# Fitting a minibinder to a SnoaL-like protein

The surface this binder covered, on a SnoaL-like domain-containing protein from Phyllobacteriaceae, combined a hydrophobic patch of helix and strand residues with a polar rim bearing both kinds of charge. The binder was a 76-residue helical miniprotein. All structures, and all verdicts on whether binding rose, fell or held, came from computation rather than measurement.

Target sequence: MSAARRFLSTAAGAPRCWRLCRGRDSTSRKRPDAEPEEPMPRPKSTKSLEERLDHAEDYIEIMQLICAYGPAADATHWELIKEIWAEDSVYEIGGLGVYEGHEGLKQAFYGEFHQGLMQSGSGHVSSMPHLVIDGDRAVATHHGTLYKQIDGKFPVIRLIASRWEFERRAQGWVVVRRTNELLQENPRAQALLARVKEGPAAAKLAAE

Starting binder: MSEILENQFNRALSASPEDIVMELHKIEFYFLMIGNEDGVKEIQEIIEQAKKASEDELDGVRERLRRLMEKVRAAS

Predicted complex (target, then binder):
Amino acid sequence: MSAARRFLSTAAGAPRCWRLCRGRDSTSRKRPDAEPEEPMPRPKSTKSLEERLDHAEDYIEIMQLICAYGPAADATHWELIKEIWAEDSVYEIGGLGVYEGHEGLKQAFYGEFHQGLMQSGSGHVSSMPHLVIDGDRAVATHHGTLYKQIDGKFPVIRLIASRWEFERRAQGWVVVRRTNELLQENPRAQALLARVKEGPAAAKLAAE
Amino acid sequence: MSEILENQFNRALSASPEDIVMELHKIEFYFLMIGNEDGVKEIQEIIEQAKKASEDELDGVRERLRRLMEKVRAAS
């Protein structure tokens, strides 16, 4: 949600938490006699304001794709699923299989495996992802969990390392690949998580 | 037996000593997903056996896994 963007773009009076001494600087000196000697907590960006805003909006859009996955899958809502995933996407589900394109996704979500889960009362829950965005490509890394109802309780029956790859296309950001690895005595899962700060440029080299 | 489960058995049967436990957990996951309690119990025993086995003892693990696979085939 871009409430801060809308709030700032309307040029309405600033709220107290966002109040700036705007405009008054030229006609009325309301500046404190001494400026705060507070250090900058992080380096100032050298990118343009437009580039910084574009990056922040890309971050939000990609986050929304990841957040929508669990609801779309658990509702088995094809139109929502189709909007998240590219037509040429690859979904590698550790422990189940590799599902290519929208046809593969239909097999994954409408197959007996996933439908049996939904009938038993289950839910896919994702942790907050870490994202690396580089131009028109991005990657995300996080943990995933699957809860299944057993005797009125919801134990976790699957804990995964998950890594997503995204591309910005004509309609916006879409998922082009997702790879899941079970975290149970599986060094590949730990290796996947270790790539958390690795950007999509390294993914191009790995595709060889 | 489903194609997914058969593939997981075959991967586990051919897995290297360093990978076999991870491949067995995929089968455990499948049994949990479909609610096969007897399968869960037996695969969990096979997993514990594999964790304790030396490389030379893994053939016993694979033989037990093969028998489980055959039992599942017969029940389907």
């Amino acid at each position: 949600m871009s409430a801060a963007r809308r709030f700032l773009s309307t040029a309405a009076g600033a709220p107290r938490c966002w109040r700036l001494c705007r405009g008054r600087d030229s006609t009325s000196r309301k500046r404190p006699d001494a400026e705060p000697e507070e250090p900058m907590p992080r380096p100032k960006s050298t990118k343009s304001l437009e580039e910084r805003l574009d990056h922040a909006e890309d971050y939000i859009e990609i986050m929304q794709l990841i957040c929508a996955y669990g609801p779309a899958a658990d509702a088995t809502h094809w139109e929502l699923i189709k909007e998240i995933w590219a037509e040429d996407s690859v979904y590698e589900i550790g422990g189940l299989g590799v599902y290519e394109g929208h046809e593969g996704l239909k097999q994954a979500f409408y197959g007996e495996f996933h439908q049996g889960l939904m009938q038993s009362g289950s839910g896919h829950v994702s942790s907050m992802p870490h994202l690396v965005i580089d131009g028109d490509r991005a990657v995300a890394t996080h943990h995933g969990t699957l809860y299944k109802q057993i005797d009125g309780k919801f134990p976790v029956i699957r804990l995964i390392a998950s890594r997503w790859e995204f591309e910005r296309r004509a309609q916006g950001w879409v998922v082009v690949r997702r790879t899941n690895e079970l975290l149970q005595e599986n060094p590949r899962a730990q290796a996947l998580l270790a790539r958390v700060k690795e950007g999509p440029a390294a993914a191009k080299l790995a595709a060889e | 037996m489903s194609e997914i489960l058969e593939n997981q058995f075959n991967r586990a049967l051919s897995a290297s000593p360093e990978d076999i436990v991870m491949e067995l957990h995929k089968i455990e996951f499948y049994f949990l997903m479909i609610g096969n309690e007897d399968g869960v119990k037996e695969i969990q025993e096979i997993i514990e056996q594999a964790k304790k086995a030396s490389e030379d003892e893994l053939d016993g693990v694979r033989e037990r896994l093969r028998r489980l696979m055959e039992k599942v085939r017969a029940a389907s």

Each candidate was built on, and compared with, the best design so far, called the parent sequence.

## The first helix and the outer contacts

The first candidate carried I4N, in the binder's first helix, where Ile4 had packed against the target's Leu96. When I4N was modeled, the complex was destabilized. No reliable binding arrangement emerged, so the new contacts were unknown, but a polar amide was probably a poor partner for leucine.

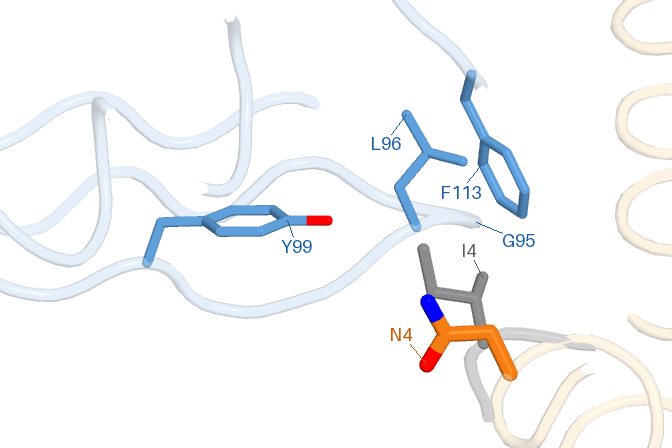
I4N near the target's Leu96, Tyr99 and Phe113, with the old side chain gray, the new one orange and target residues blue. The close-ups each come from a single predicted structure, whose polar contacts are dashed; only those that persist from model to model count as bonds in the text.

D19N and E23I came together in the second helix. Asp19 had formed a salt bridge with the target's Arg188, which Glu23 only grazed. With this pair, the predicted association seemed to deteriorate. The binder's placement was again uncertain. Removing acids near an arginine may have been costly, though neither substitution could be blamed individually.

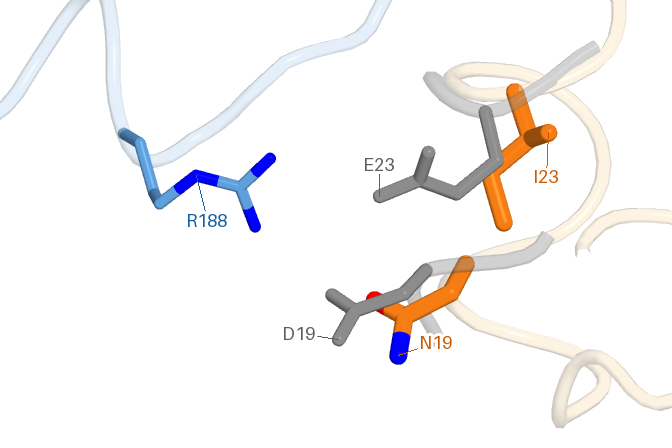
D19N and E23I beside the target's Arg188.

Q8K replaced a first-helix glutamine that had hydrogen-bonded to the backbone of the target's Gly95. Introducing it decreased the predicted affinity. The complex could not be modeled with confidence, leaving no contacts to explain the loss.

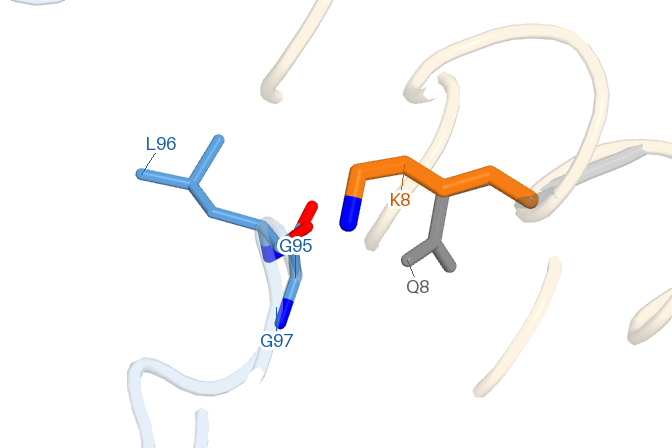
Q8K, laid onto the parent's pose, near the target's Gly95, Leu96 and Gly97.

Q8F changed the same glutamine, alongside K51R in the third helix, where Lys51 had packed against and salt-bridged the target's Glu185. When both were modeled, the complex was essentially unaffected. Phe8 lay against the target's Gly95 and Leu96, perhaps making up for the missing hydrogen bond, and Arg51 kept the salt bridge. The starting design remained the parent sequence.

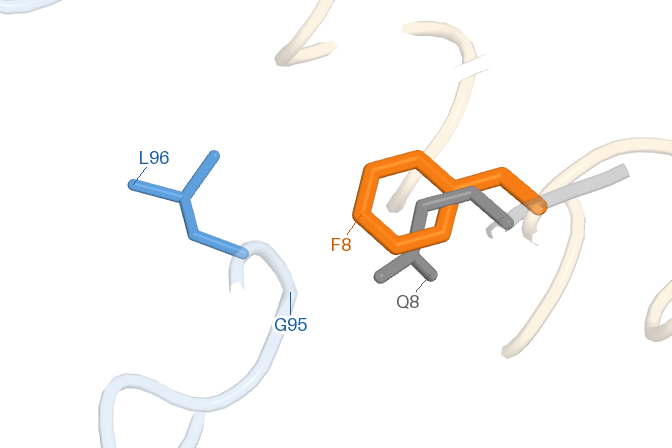
Q8F beside the target's Gly95 and Leu96.

## The second helix and the hydrophobic patch

K26D reversed the charge of a lysine that had rested on the target's Gly95 and Leu182. With K26D, the predicted association seemed to improve, and this candidate became the parent sequence. Asp26 kept only the Gly95 contact, and the binder's Phe29 lost touch with the target's Phe113. Packing did not explain the gain, but an acid may have suited the target's nearby arginines better than lysine did.

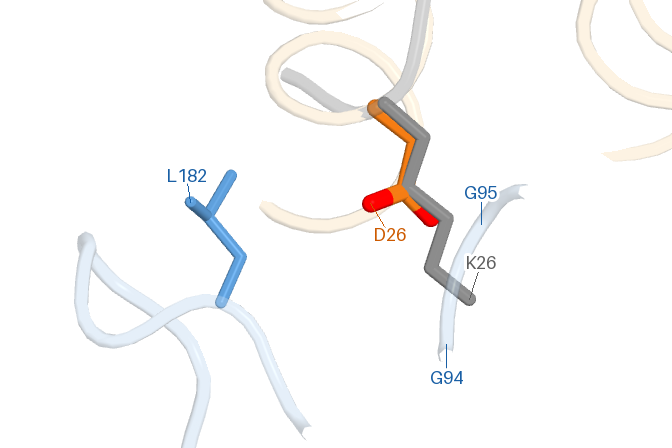
K26D near the target's Gly94, Gly95 and Leu182.

E23I was next paired with M33H. Glu23 had barely reached the target's Arg188, while Met33 had nestled among its Leu96, Phe113 and Leu117. Introducing the pair lowered the predicted affinity. Ile23 found no stable partner. His33 made hydrogen bonds with the target's Phe113 backbone and Lys148, but left Leu96. The binder's Phe29 regained Phe113 as Ile34 lost it. The new polar bonds may not have repaid the lost hydrophobic packing or the missing acid.

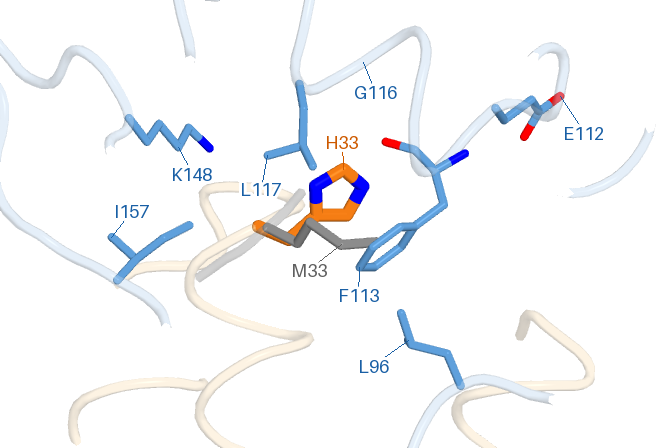
M33H among the target's Leu96, Phe113, Leu117 and Lys148.

Y30I replaced a tyrosine that had leaned on the target's Phe113. When it was modeled, the complex was greatly stabilized, and the substitution was kept. Ile30 touched both Leu96 and Phe113 of the target, and the backbone of the binder's Leu32 gained a hydrogen bond to the target's Lys148. A compact, branched side chain probably seated the helix better, outweighing the loss of Gln8's hydrogen bond and the approach of the binder's Arg11 to the target's like-charged Arg188.

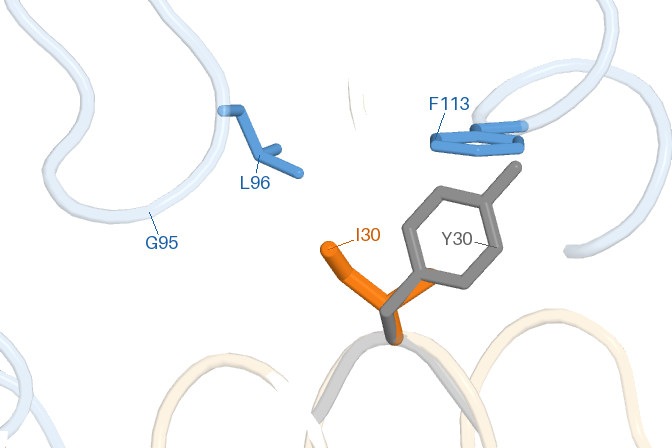
Y30I beside the target's Gly95, Leu96 and Phe113.

M22A and F29S shrank two side chains. Met22 had covered the target's Asn186, Pro187 and Arg188, and Phe29 its Leu96, Leu146 and Arg158. With both, the predicted association seemed to strengthen, giving a new parent sequence. Ala22 retained only Asn186, Ser29 hydrogen-bonded to Arg158, and the binder's Gln8 settled against the target's Gly95. Less bulk may have allowed a better fit, though the credit could not be divided.

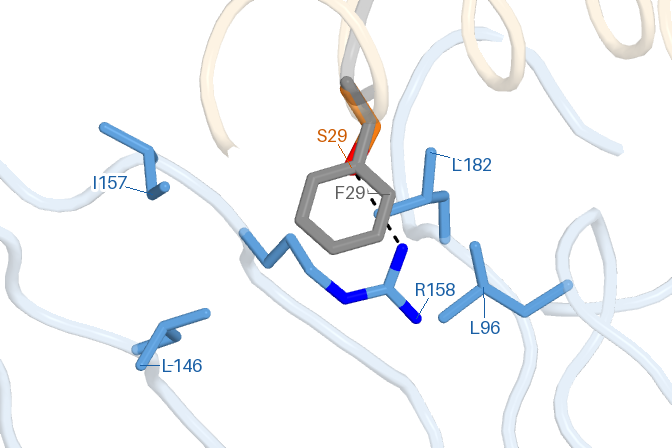
F29S near the target's Leu96, Leu146 and Arg158.

S29M then replaced the serine that bonded to the target's Arg158. Introducing it reduced the predicted affinity, so Ser29 stayed. Met29 packed against the target's Gly95, Leu96, Arg158 and Leu182, but without the hydrogen bond. This site apparently valued a small polar partner over broader hydrophobic contact.

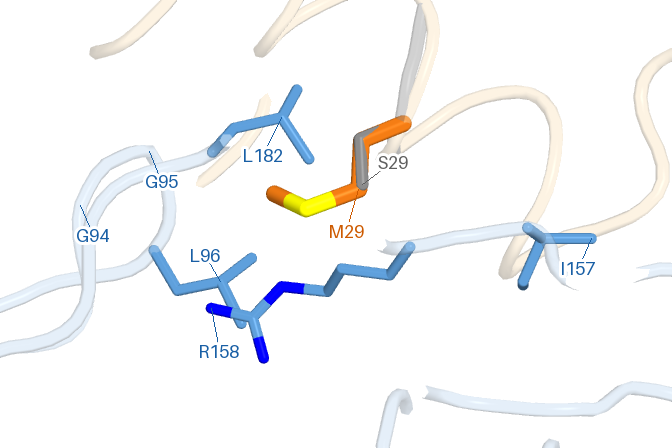
S29M among the target's Gly95, Leu96, Arg158 and Leu182.

I4E was combined with M33W. Both old residues had packed on the target's Leu96 and Phe113, and Met33 also on Leu117 and Arg158, with a backbone hydrogen bond to Lys148. When the pair was modeled, the complex was severely destabilized. Yet those contacts survived: Glu4 added a hydrogen bond to the target's Tyr99, while Trp33 reached Leu146 and bonded to the Phe113 backbone. Burying an acid, crowding the patch with an indole, or both, may have been responsible.

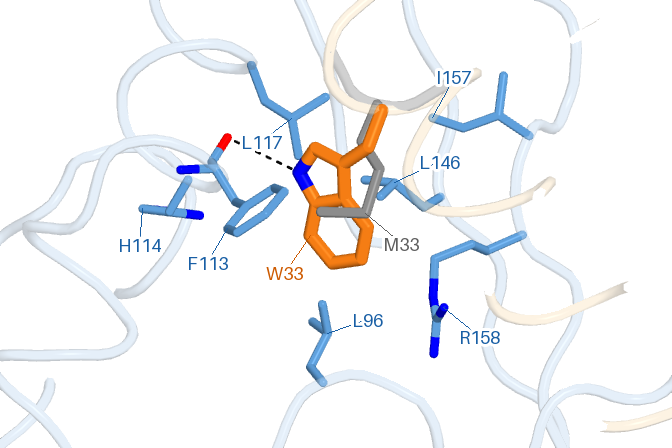
M33W among the target's Leu96, Phe113, Leu117 and Leu146.

## The margins of the interface

E23K came with G35M. Glu23 by now formed a salt bridge with the target's Arg188, and Gly35, in a binder loop, just brushed the target's Lys148. With these substitutions, the predicted association seemed to weaken. Lys23 faced Arg188 with like charge, although the binder's Asp19 took over the bridge and Arg11 moved away. Met35 touched the target's Lys148 and Ile150, but the binder lost Leu32's backbone bond and Met33's contact with Phe113. Either repulsion or a disturbed helix end could have accounted for the decline.

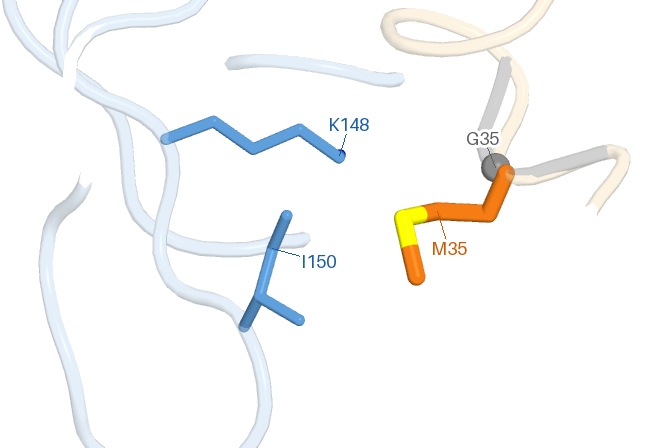
G35M beside the target's Lys148 and Ile150.

The next candidate carried A22K and D26T. Ala22 had touched the target's Asn186, while Asp26 had rested on its Gly95 and, in this parent, bridged to Arg188 despite lying near Glu181. Introducing the pair sharply decreased the predicted affinity. Both positions kept their packing, but the bridge vanished, Lys22 put positive charge beside Arg188, and the binder's Met33 lost the target's Phe113. The shift in charge was a likely cause.

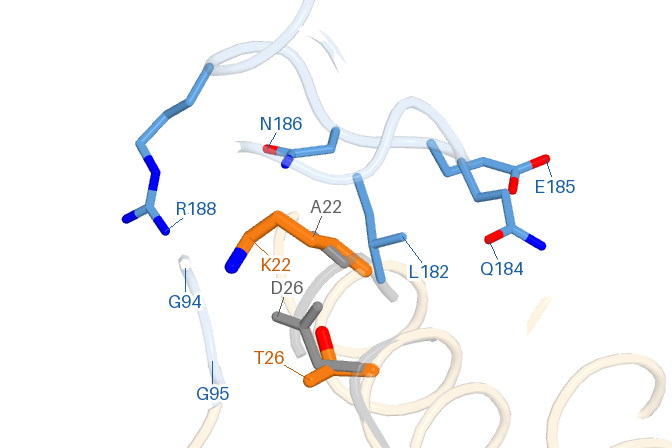
A22K and D26T near the target's Gly95, Asn186 and Arg188.

I4L swapped in an isomer of the isoleucine that had spanned the target's Leu96 and Phe113. When I4L was modeled, the complex was destabilized, and the parent sequence stood. Leu4 reached only Phe113, suggesting that shape mattered here as well as hydrophobicity.

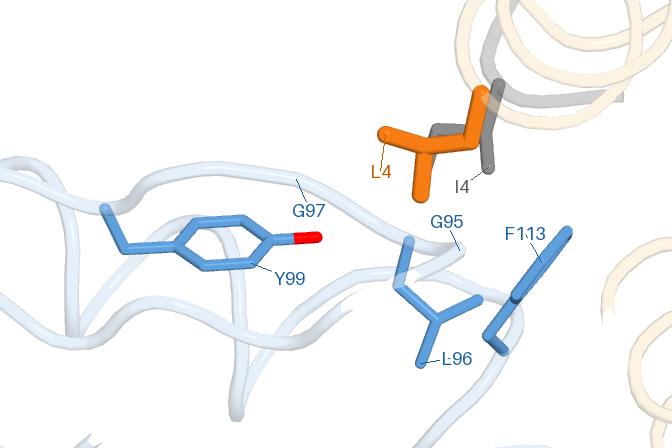
I4L near the target's Leu96, Tyr99 and Phe113.

## Around the target's Glu185 and Gly95

V21K, in the second helix, was paired with K51R. Val21 and Lys51 had both packed on the target's Glu185, the lysine also forming a salt bridge. With the pair, the predicted association seemed to improve, and both entered the parent sequence. The new residues made the same kinds of contact as the old. Extra positive charge near the glutamate may have helped, particularly as K51R had brought no net gain alongside Q8F, but neither substitution was tested alone.

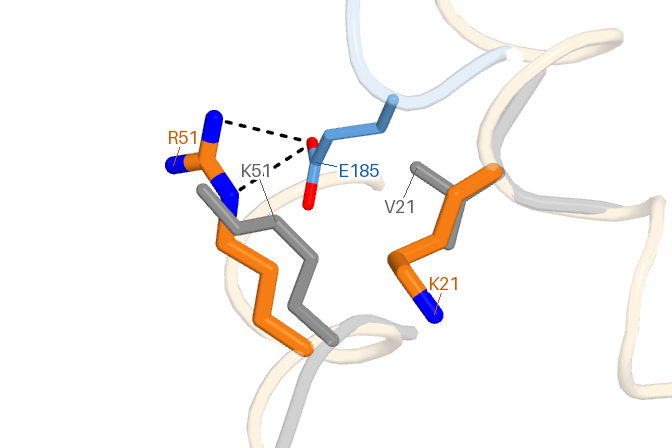
V21K and K51R around the target's Glu185.

R51E reversed the charge of the arginine bridging to the target's Glu185. Introducing it decreased the predicted affinity, and Arg51 was retained. Glu51 still lay against Glu185, probably repelling it, and a new salt bridge from the binder's Lys21 evidently did not compensate.

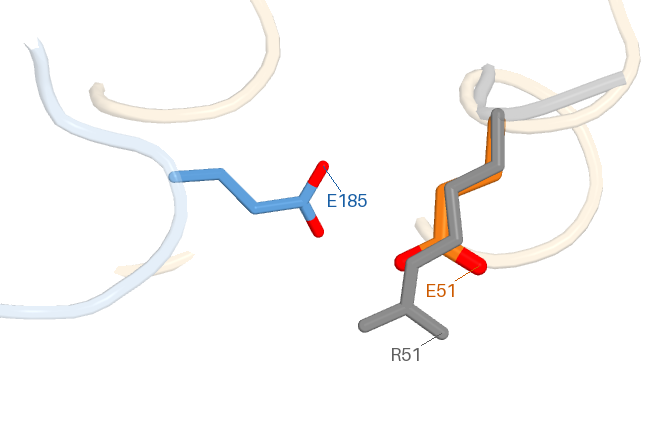
R51E beside the target's Glu185.

R51E was then combined with D26S, changing both the bridging arginine and the aspartate that rested on the target's Gly95. When these were modeled, the complex was strongly destabilized. The contacts at Glu185 matched those with R51E alone, while Ser26 only skimmed the target's Gly95 and Leu182. The deeper loss suggested that Asp26 contributed through its packing, its charge or both.

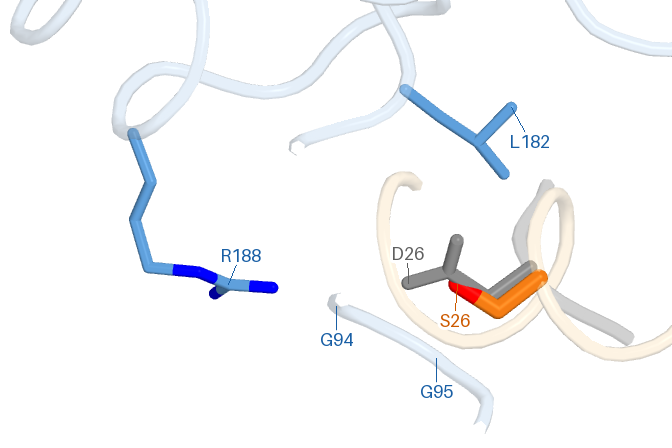
D26S near the target's Gly95, Leu182 and Arg188.

## What this surface wanted

The best design carried V21K, M22A, K26D, F29S, Y30I and K51R. It was predicted to bind far better than the starting binder, with a confidently modeled interface.

Final binder: MSEILENQFNRALSASPEDIKAELHDIESIFLMIGNEDGVKEIQEIIEQARKASEDELDGVRERLRRLMEKVRAAS

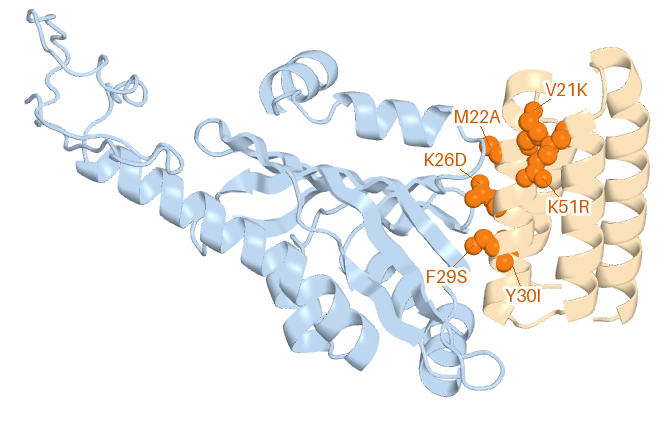
The final complex, with the target pale blue, the binder pale orange and the side chains that differ from the start as orange spheres.

The predictions favored aliphatic side chains on the target's Leu96, Phe113 and Leu117, supplied by the binder's Ile4, Ile30, Met33 and Ile34, with isoleucine preferred at positions 4 and 30. They favored a small hydrogen-bonding residue at 29 facing the target's Arg158, accompanied by alanine at 22. On the rim, they favored acids at 23 and 26, toward the target's Arg188 and Gly95, and bases at 21 and 51 around its Glu185. The binder's His25, never varied, hydrogen-bonded to the target's Gln184 and Glu185, while the backbone at 32 and 33 engaged its Lys148.

The predictions argued against polar residues at binder position 4, lysine at 8, methionine at 29 and an acid at 51. On the weaker evidence of paired substitutions, they also disfavored aromatic rings at 33 and lysine at 22 or 23. Additional contacts were no reliable guide, and matching shape and charge appeared to count for more.